# A nanobody interface on Streptomyces thioredoxin

The nanobody studied here covered a surface of Streptomyces thioredoxin made mostly of loops, with an exposed tryptophan, a short polar stretch and accessible main chain. All structures and outcomes below were computational predictions, not laboratory measurements.

Target sequence: MTRHVTDDSFHSEVVKADRGVLVHFWADWSGPSKAMAPILDEVAAEYEGRLHVVRMNVDANPETPRMYHVRHIPTLLLFKNGTVAGRQVGTSMKSQITAFIDSHS

Starting nanobody: QVKLQESGGGLVQPGESLTLSCAVSVRVSTFSILGWYRQAPGKQREMVASITSSGSTKYLDSVKGRFTVSRDNTKNTVKLQMNSLKPEDTAIYYCNAVRRLPDSDELYWGQGTQVTVSS

Predicted starting complex, target first:
């Protein structure tokens, strides 16, 4: 089960994390972004111990998406050492997500 | 670029009304969802009202019966009529638009307009 992060918790949970963090930006009204949730649960299980997978609701948390220029959802941002290492926009298959993660490892 | 600009905010007394307006720089018909959110200090932003391209509306429970969202495709505006205002309605109100794309949804926000209902 992936953890929810907020504008208030983002710095401590993502920027200061002890490993890479994959952030899923989503909204209740967005079918494409909700469809990625079960895929990301599988990814979280596969990368347990190596990568944190978290999710952020863009309606409830508007500041972080603005700061990182997230205008399209779903968007995946991969954070490493407190900075964005990669960005993937739009719905993706599991293999595309794991390739995205691995290409930035 | 798509630009959303809110107007109509201000300071009012409990029980009074305000009409918020959002001017949209492109045709509002290109968006699948238009709406209003609000954010009070120290709280997360919350949906207040939304309207789809088909005219279907949704409302936050605490504003149902008091607030009405509407869209005007000719004037490219979205409005929020706020009646029977209460101190708990005090917040910055933001206009919001969603455009559906094949594999994603594109999200736009306005800059916000302050609504203050005196306590």
């Amino acid at each position: 089960m992936t953890r929810h992060v907020t504008d208030d918790s983002f710095h401590s949970e993502v920027v200061k994390a002890d490993r890479g963090v994959l952030v899923h930006f989503w909204a209740d009204w967005s079918g494409p972004s909700k469809a990625m949730a079960p895929i990301l649960d599988e990814v979280a299980a596969e990368y347990e111990g190596r990568l944190h997978v978290v999710r952020m609701n863009v309606d409830a948390n508007p500041e972080t998406p603005r700061m990182y220029h997230v205008r399209h959802i779903p968007t995946l941002l991969l954070f490493k050492n407190g900075t964005v290492a990669g960005r993937q926009v739009g719905t993706s298959m599991k293999s595309q997500i794991t390739a995205f993660i691995d290409s930035h490892s | 670029q798509v630009k959303l600009q809110e107007s109509g905010g201000g300071l009012v007394q409990p029980g009074e009304s305000l009409t918020l307006s959002c001017a949209v720089s492109v045709r509002v018909s290109t968006f699948s969802i238009l709406g209003w959110y609000r954010q009070a200090p120290g709280k997360q932003r919350e949906m207040v009202a939304s309207i789809t391209s088909s005219g279907s509306t949704k409302y936050l429970d605490s504003v149902k019966g008091r607030f009405t969202v509407s869209r005007d495709n000719t004037k490219n505006t979205v409005k929020l009529q706020m009646n029977s205002l209460k101190p708990e309605d005090t917040a910055i109100y933001y206009c919001n638009a969603v455009r559906r794309l094949p594999d994603s949804d594109e999200l736009y926000w306005g800059q916000g307009t302050q609504v203050t209902v005196s306590s």

Residues are numbered sequentially along each chain, not by an antibody scheme. Initially, the binder's CDR3 lay against target W29, S30, V58, R71 to I73 and T91, while framework residues Y37, Q44 and R45 met target D59 to P62. Every substitution was made in the binder, and each variant was compared with the template, the best design up to that point.

## CDR3 along the target's loops

The first variant was S104→Y + L107→R. S104 had grazed target P32, H72 to P74 and G90, while L107 packed against W29 and V58 and shared a main-chain hydrogen bond with R71. The calculation strongly disfavored the pair, and no reliable pose emerged. Arginine may have suited the nonpolar site poorly, or tyrosine may have lacked room.

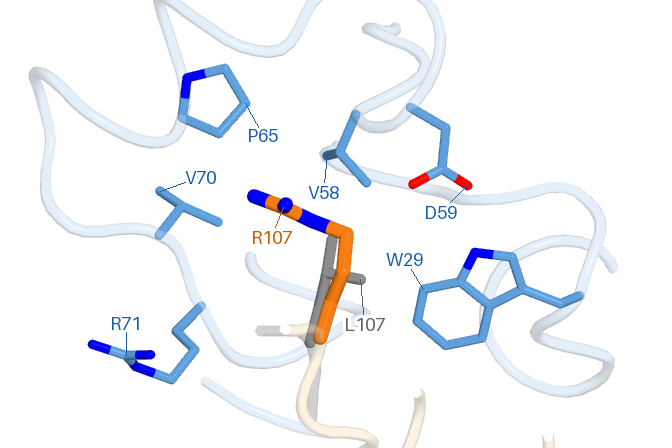
L107→R near target W29, V58 and R71, with the old side chain gray, the new one orange and target residues blue. Dashes in these pictures mark polar contacts in a single prediction; some don't hold up in repeat predictions, and the text doesn't count them.

D105→P + L107→V + Y108→P altered the leucine and its neighbors. D105 had lain against target W29 and S30, hydrogen-bonding to S30 and the backbone of I73, and Y108 had rested on R71. This variant was far inferior by the score, and its placement was uncertain. Proline lacks an amide hydrogen and restricts the backbone, which plausibly disturbed main-chain pairing.

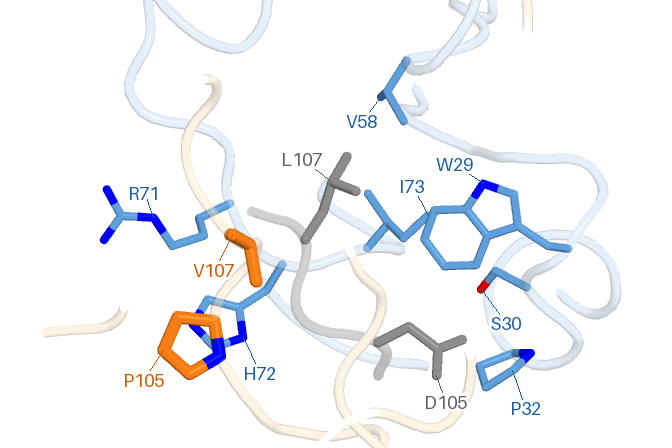
D105→P + L107→V, overlaid on the template's pose, with target W29, S30 and I73.

In D103→S + S104→N + L107→K, the replaced residues had provided a backbone hydrogen bond to target T91, a glancing contact and packing on W29 and V58, respectively. Predicted affinity was much lower, with no dependable model of the complex. A charge at 107 was again a possible cause.

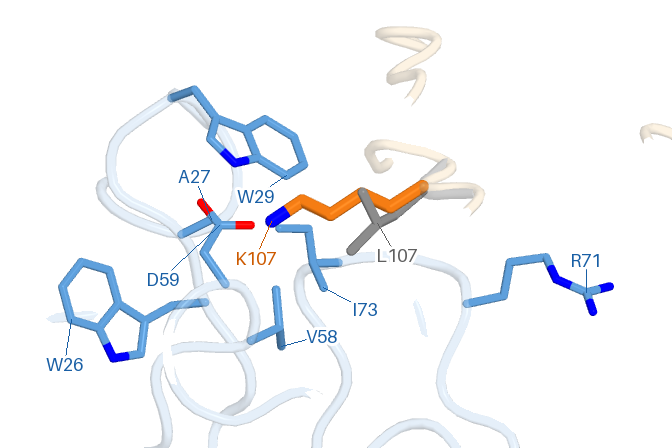
L107→K, overlaid on the template's pose, beside target W29, V58 and R71.

D103→S + D105→N + L107→D replaced the residues paired with the backbone of target T91, I73 and R71. The combination was predicted to destabilize the complex greatly and gave no trustworthy pose. Charges of both signs had now fared badly at 107, suggesting a need for nonpolar packing, although other substitutions always accompanied them.

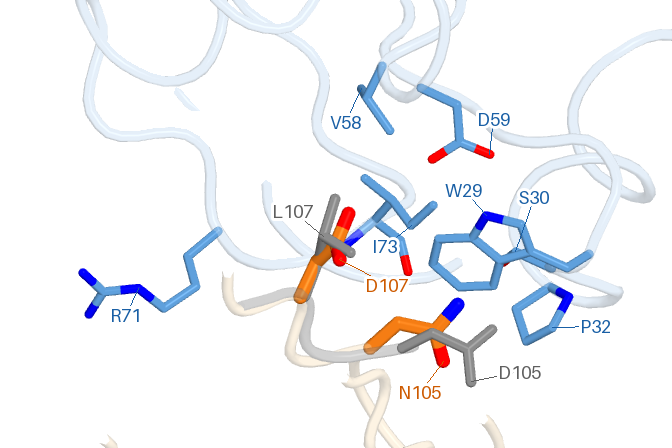
D105→N + L107→D, overlaid on the template's pose, near target W29, S30 and V58.

V98→M + D103→L changed a valine that touched target W29 and the aspartate bonded to T91. The variant was predicted to bind much more weakly. Both contacts survived, though binder Q44 lost its hydrogen bond to target N61. That loss alone did not readily explain so large a decline.

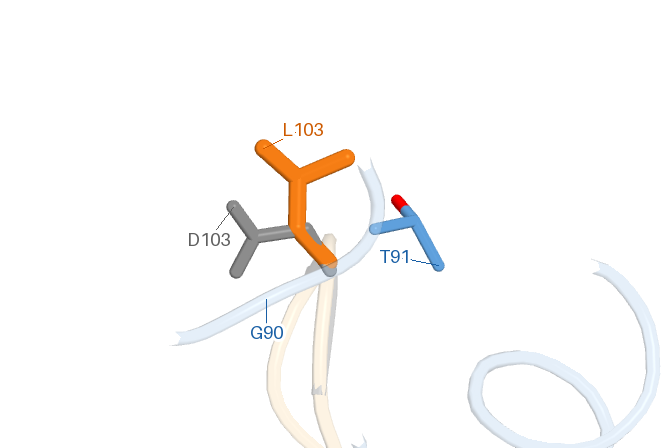
D103→L beside target G90 and T91.

## CDR1 and CDR3 around the tryptophan

T30→S + S32→W + D105→H combined CDR1 positions that had no consistent target contact with the aspartate lying against target W29 and S30. The calculation favored this variant, and it became the template. H105 kept the aspartate's contacts and also reached target P32, while the new CDR1 residues still made no steady contact. Binder R45 gained hydrogen bonds to the backbone of target V58 and D59, D103 added one to T91, and the Q44 bond to N61 disappeared. Ring packing against proline may have helped, but no substitution could be credited alone.

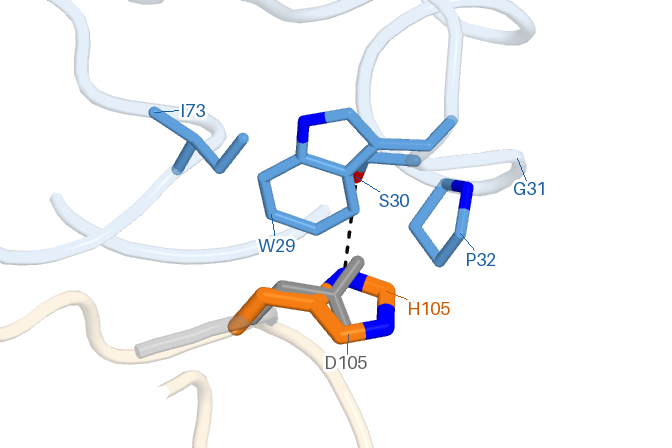
D105→H among target W29, S30, P32 and I73.

D103→G + H105→K + L107→T removed the aspartate at target T91, the histidine at S30 and P32, and the leucine, which now packed on W29 and I73. Predicted affinity fell sharply, and the binder could not be placed with confidence. A more flexible loop and less nonpolar surface at 107 may both have contributed.

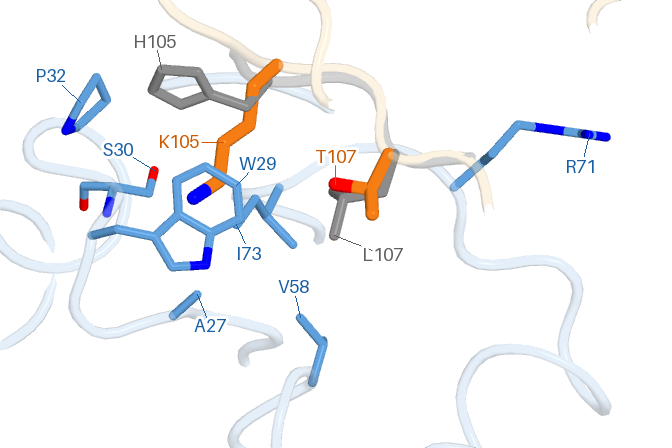
H105→K + L107→T, overlaid on the template's pose, with target W29, P32 and I73.

I33→R + E106→Q came next. In this template I33 had no persistent contact, and E106 lay against target R71 and H72. The pair was predicted to stabilize the complex greatly and was carried forward into a new template. R33 packed on target W29, as binder W32 now did, and Q106 stayed on H72. Q44 regained its bond to N61 and R45 reached A60, while D103 lost its extra bond to T91. Arginine can lie across an indole ring, so fuller coverage of W29 was a plausible reason, though the glutamine's share was unresolved.

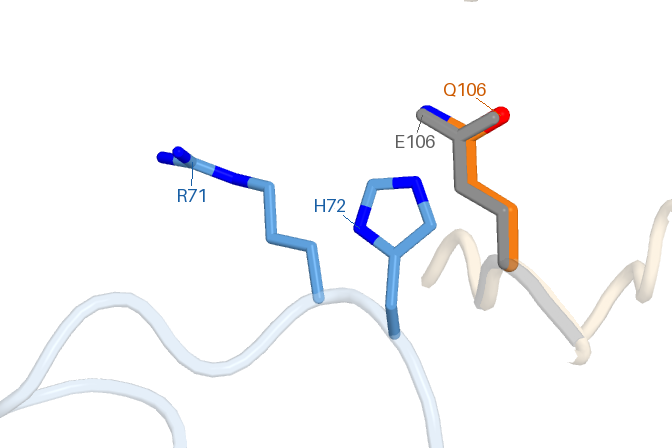
E106→Q next to target R71 and H72.

P102→Q + H105→D replaced a proline without steady contact and the histidine packed on target W29, S30 and P32. The score was essentially unchanged, and the template was retained. Q102 stayed clear of the target, while D105 kept the W29 contact and the bonds to S30 and I73 but not the packing on S30 and P32. The histidine's extra reach therefore appeared dispensable here.

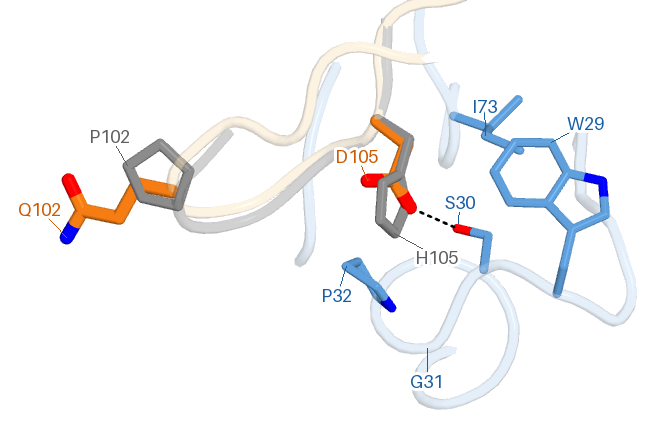
P102→Q + H105→D, with target W29, S30, P32 and I73.

## Main-chain pairing and the side chains beside it

L101→F + L107→G exchanged a leucine that brushed target H72 and the one seated against W29 and I73. The result was far inferior by the score. F101 packed on H72 and binder S104 hydrogen-bonded to it, but G107 retained only the main-chain bond to R71, and R45 lost its bond to V58. The gains at H72 apparently could not compensate for the missing leucine side chain.

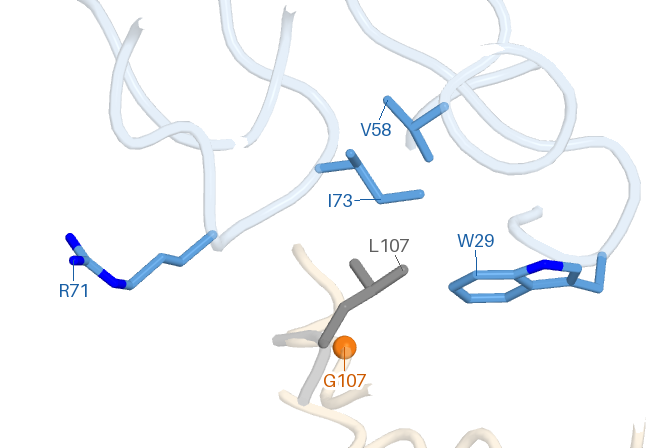
L107→G near target W29, V58, R71 and I73.

D103→V + L107→P altered the residues paired with the backbone of target T91 and R71. Much weaker binding was predicted. The binder shifted, neither new residue held a steady contact, and R45 left target A60. Proline probably could not sustain the pairing with R71.

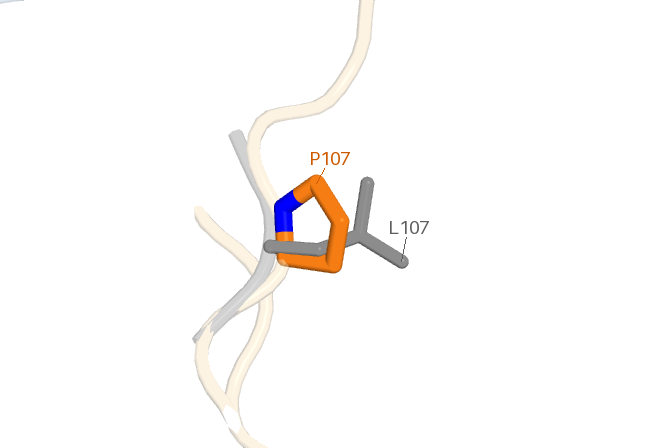
L107→P, with the old binder overlaid on the new pose and no target residue near enough to draw.

R33→V + D103→M replaced the arginine on target W29 and the aspartate at T91. The calculation disfavored it heavily. M103 added packing and another hydrogen bond at T91, but V33 did not reach W29, and binder Y37 and Q44 lost their bonds to W29 and N61. This was consistent with coverage of the tryptophan mattering more than added contact at T91.

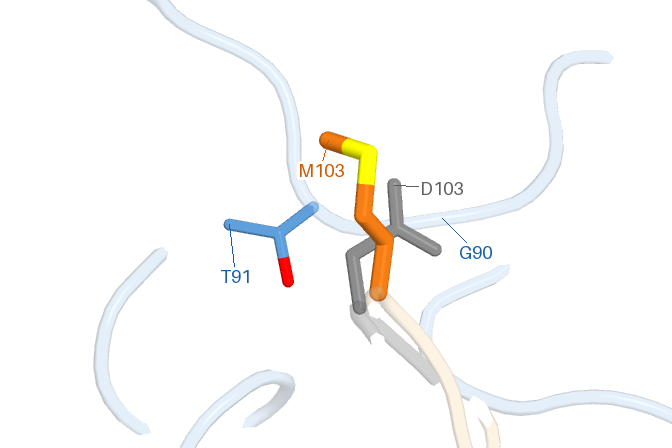
D103→M beside target G90 and T91.

W32→F + S104→L + H105→L changed the tryptophan touching target W29, the serine skimming P32 and nearby loops, and the histidine bonded to S30. Predicted affinity was far lower, and no convincing pose was found. Leucine offers no side-chain hydrogen bond at 105 and may have crowded 104, but the cause remained open.

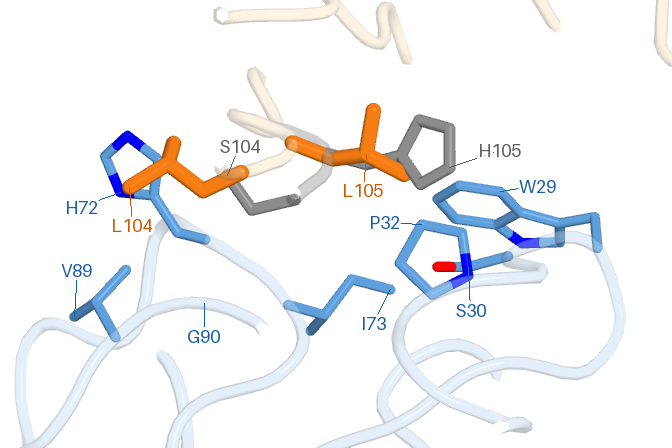
S104→L + H105→L, overlaid on the template's pose, near target S30, P32 and H72.

## The site between W29 and I73

Q106→R + L107→Q replaced the residues lying on target H72 and against W29 and I73. The pair was predicted to be strongly destabilizing and yielded no well-defined arrangement. Glutamine may have been too polar for the leucine's site, and arginine may have been repelled by target R71.

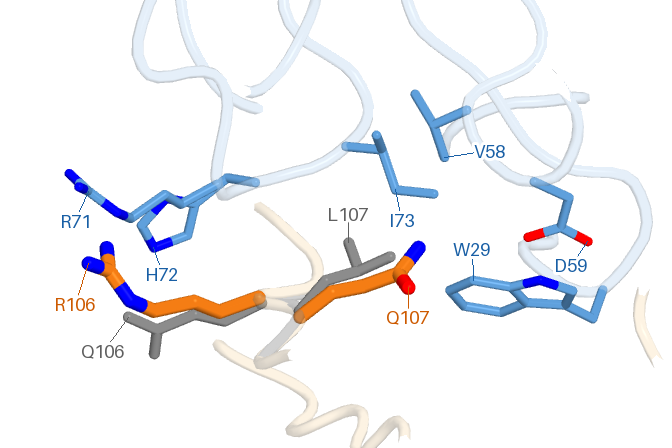
Q106→R + L107→Q, overlaid on the template's pose, with target W29, R71 and H72.

R33→F + S104→K + L107→F altered the arginine and leucine on target W29 and the lightly engaged serine. The variant was much inferior by the score. It adopted a different pose, with F33 on target D102 and S103, K104 grazing R87 to V89, and F107 against Q88, Q96, A99 and F100. The original site seemingly could not accommodate this combination.

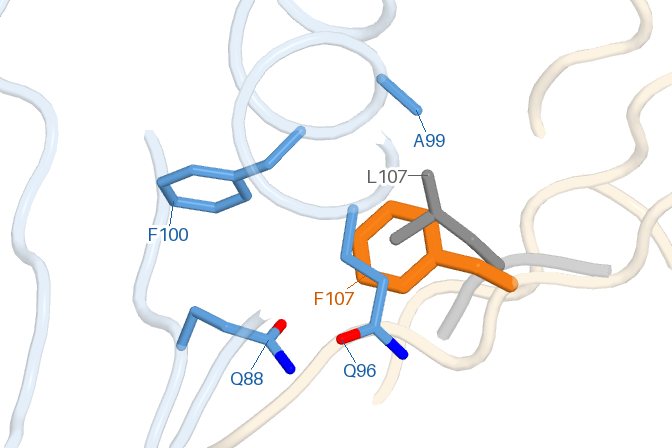
L107→F with target Q88, Q96, A99 and F100, the old binder overlaid on the new pose.

D103→P + L107→F changed the aspartate bonded to target T91 and the leucine against W29 and I73. It was predicted to bind far more weakly. P103 kept the T91 bond and touched G90, and F107 spread over W29, V58 and V70 to I73. However, binder Y37 lost its bond to W29, and R45 its bonds to V58 and D59. The larger ring may have pushed the framework out of position.

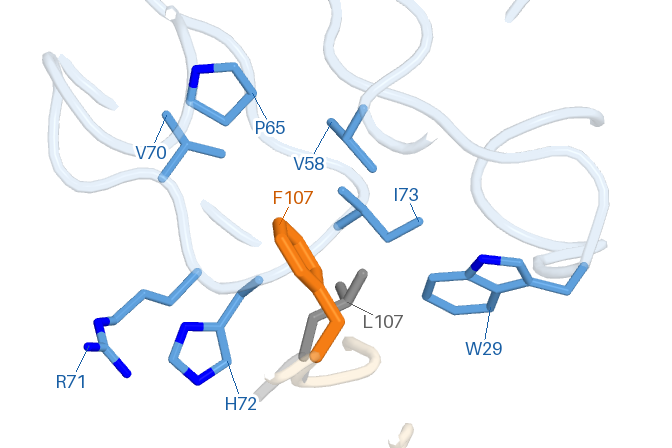
L107→F among target W29, V58 and V70 to I73.

D103→S + L107→Y replaced the same residues, which held target T91 and W29, R71 and I73, respectively. Predicted affinity was lower, though less drastically. Both main-chain bonds persisted, and Y107 packed on W29, V58 and R71 and hydrogen-bonded to the backbone of V70. R45 lost its hold on V58, D59 and A60, again suggesting that an aromatic ring at 107 came at the framework's expense.

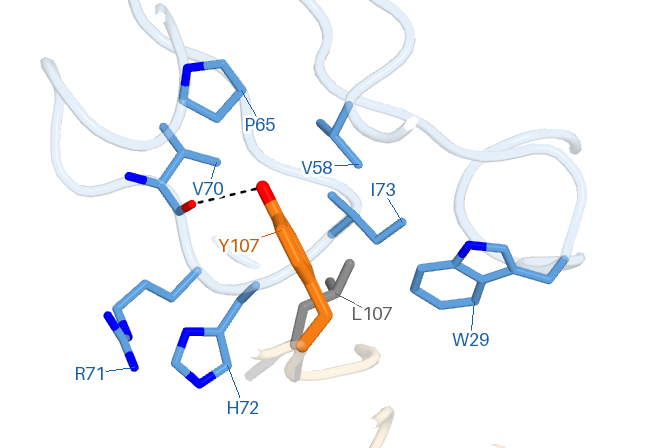
L107→Y near target W29, V58, V70 and R71.

## What the target asks of a binder

The best design carried T30→S + S32→W + I33→R + D105→H + E106→Q. It was far superior to the starting nanobody by the score, and its interface was modelled with confidence.

Final sequence: QVKLQESGGGLVQPGESLTLSCAVSVRVSSFWRLGWYRQAPGKQREMVASITSSGSTKYLDSVKGRFTVSRDNTKNTVKLQMNSLKPEDTAIYYCNAVRRLPDSHQLYWGQGTQVTVSS

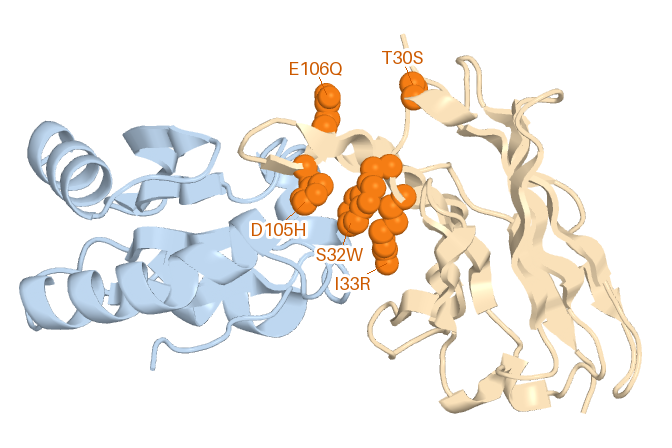
The final complex, with the target pale blue, the binder pale orange and the substituted side chains as orange spheres.

The predictions favored surrounding target W29 with broad or nonpolar side chains, supplied by binder W32, R33, V98, H105 and L107. They also favored a CDR3 whose main chain at 103, 105 and 107 paired with target T91, I73 and R71. Position 105 accepted histidine or aspartate, each hydrogen-bonded to target S30, and neutral glutamine at 106 suited H72. Framework Y37, Q44 and R45 completed the interface across target V58 to P62.

Leucine was the preferred residue at 107. Charged, polar, smaller, aromatic and proline replacements all appeared only in disfavored variants, as did every replacement of D103 or S104, although none was tested alone. The calculations argued for keeping these residues, and against adding local contacts at the cost of W29 coverage or the framework's hydrogen bonds.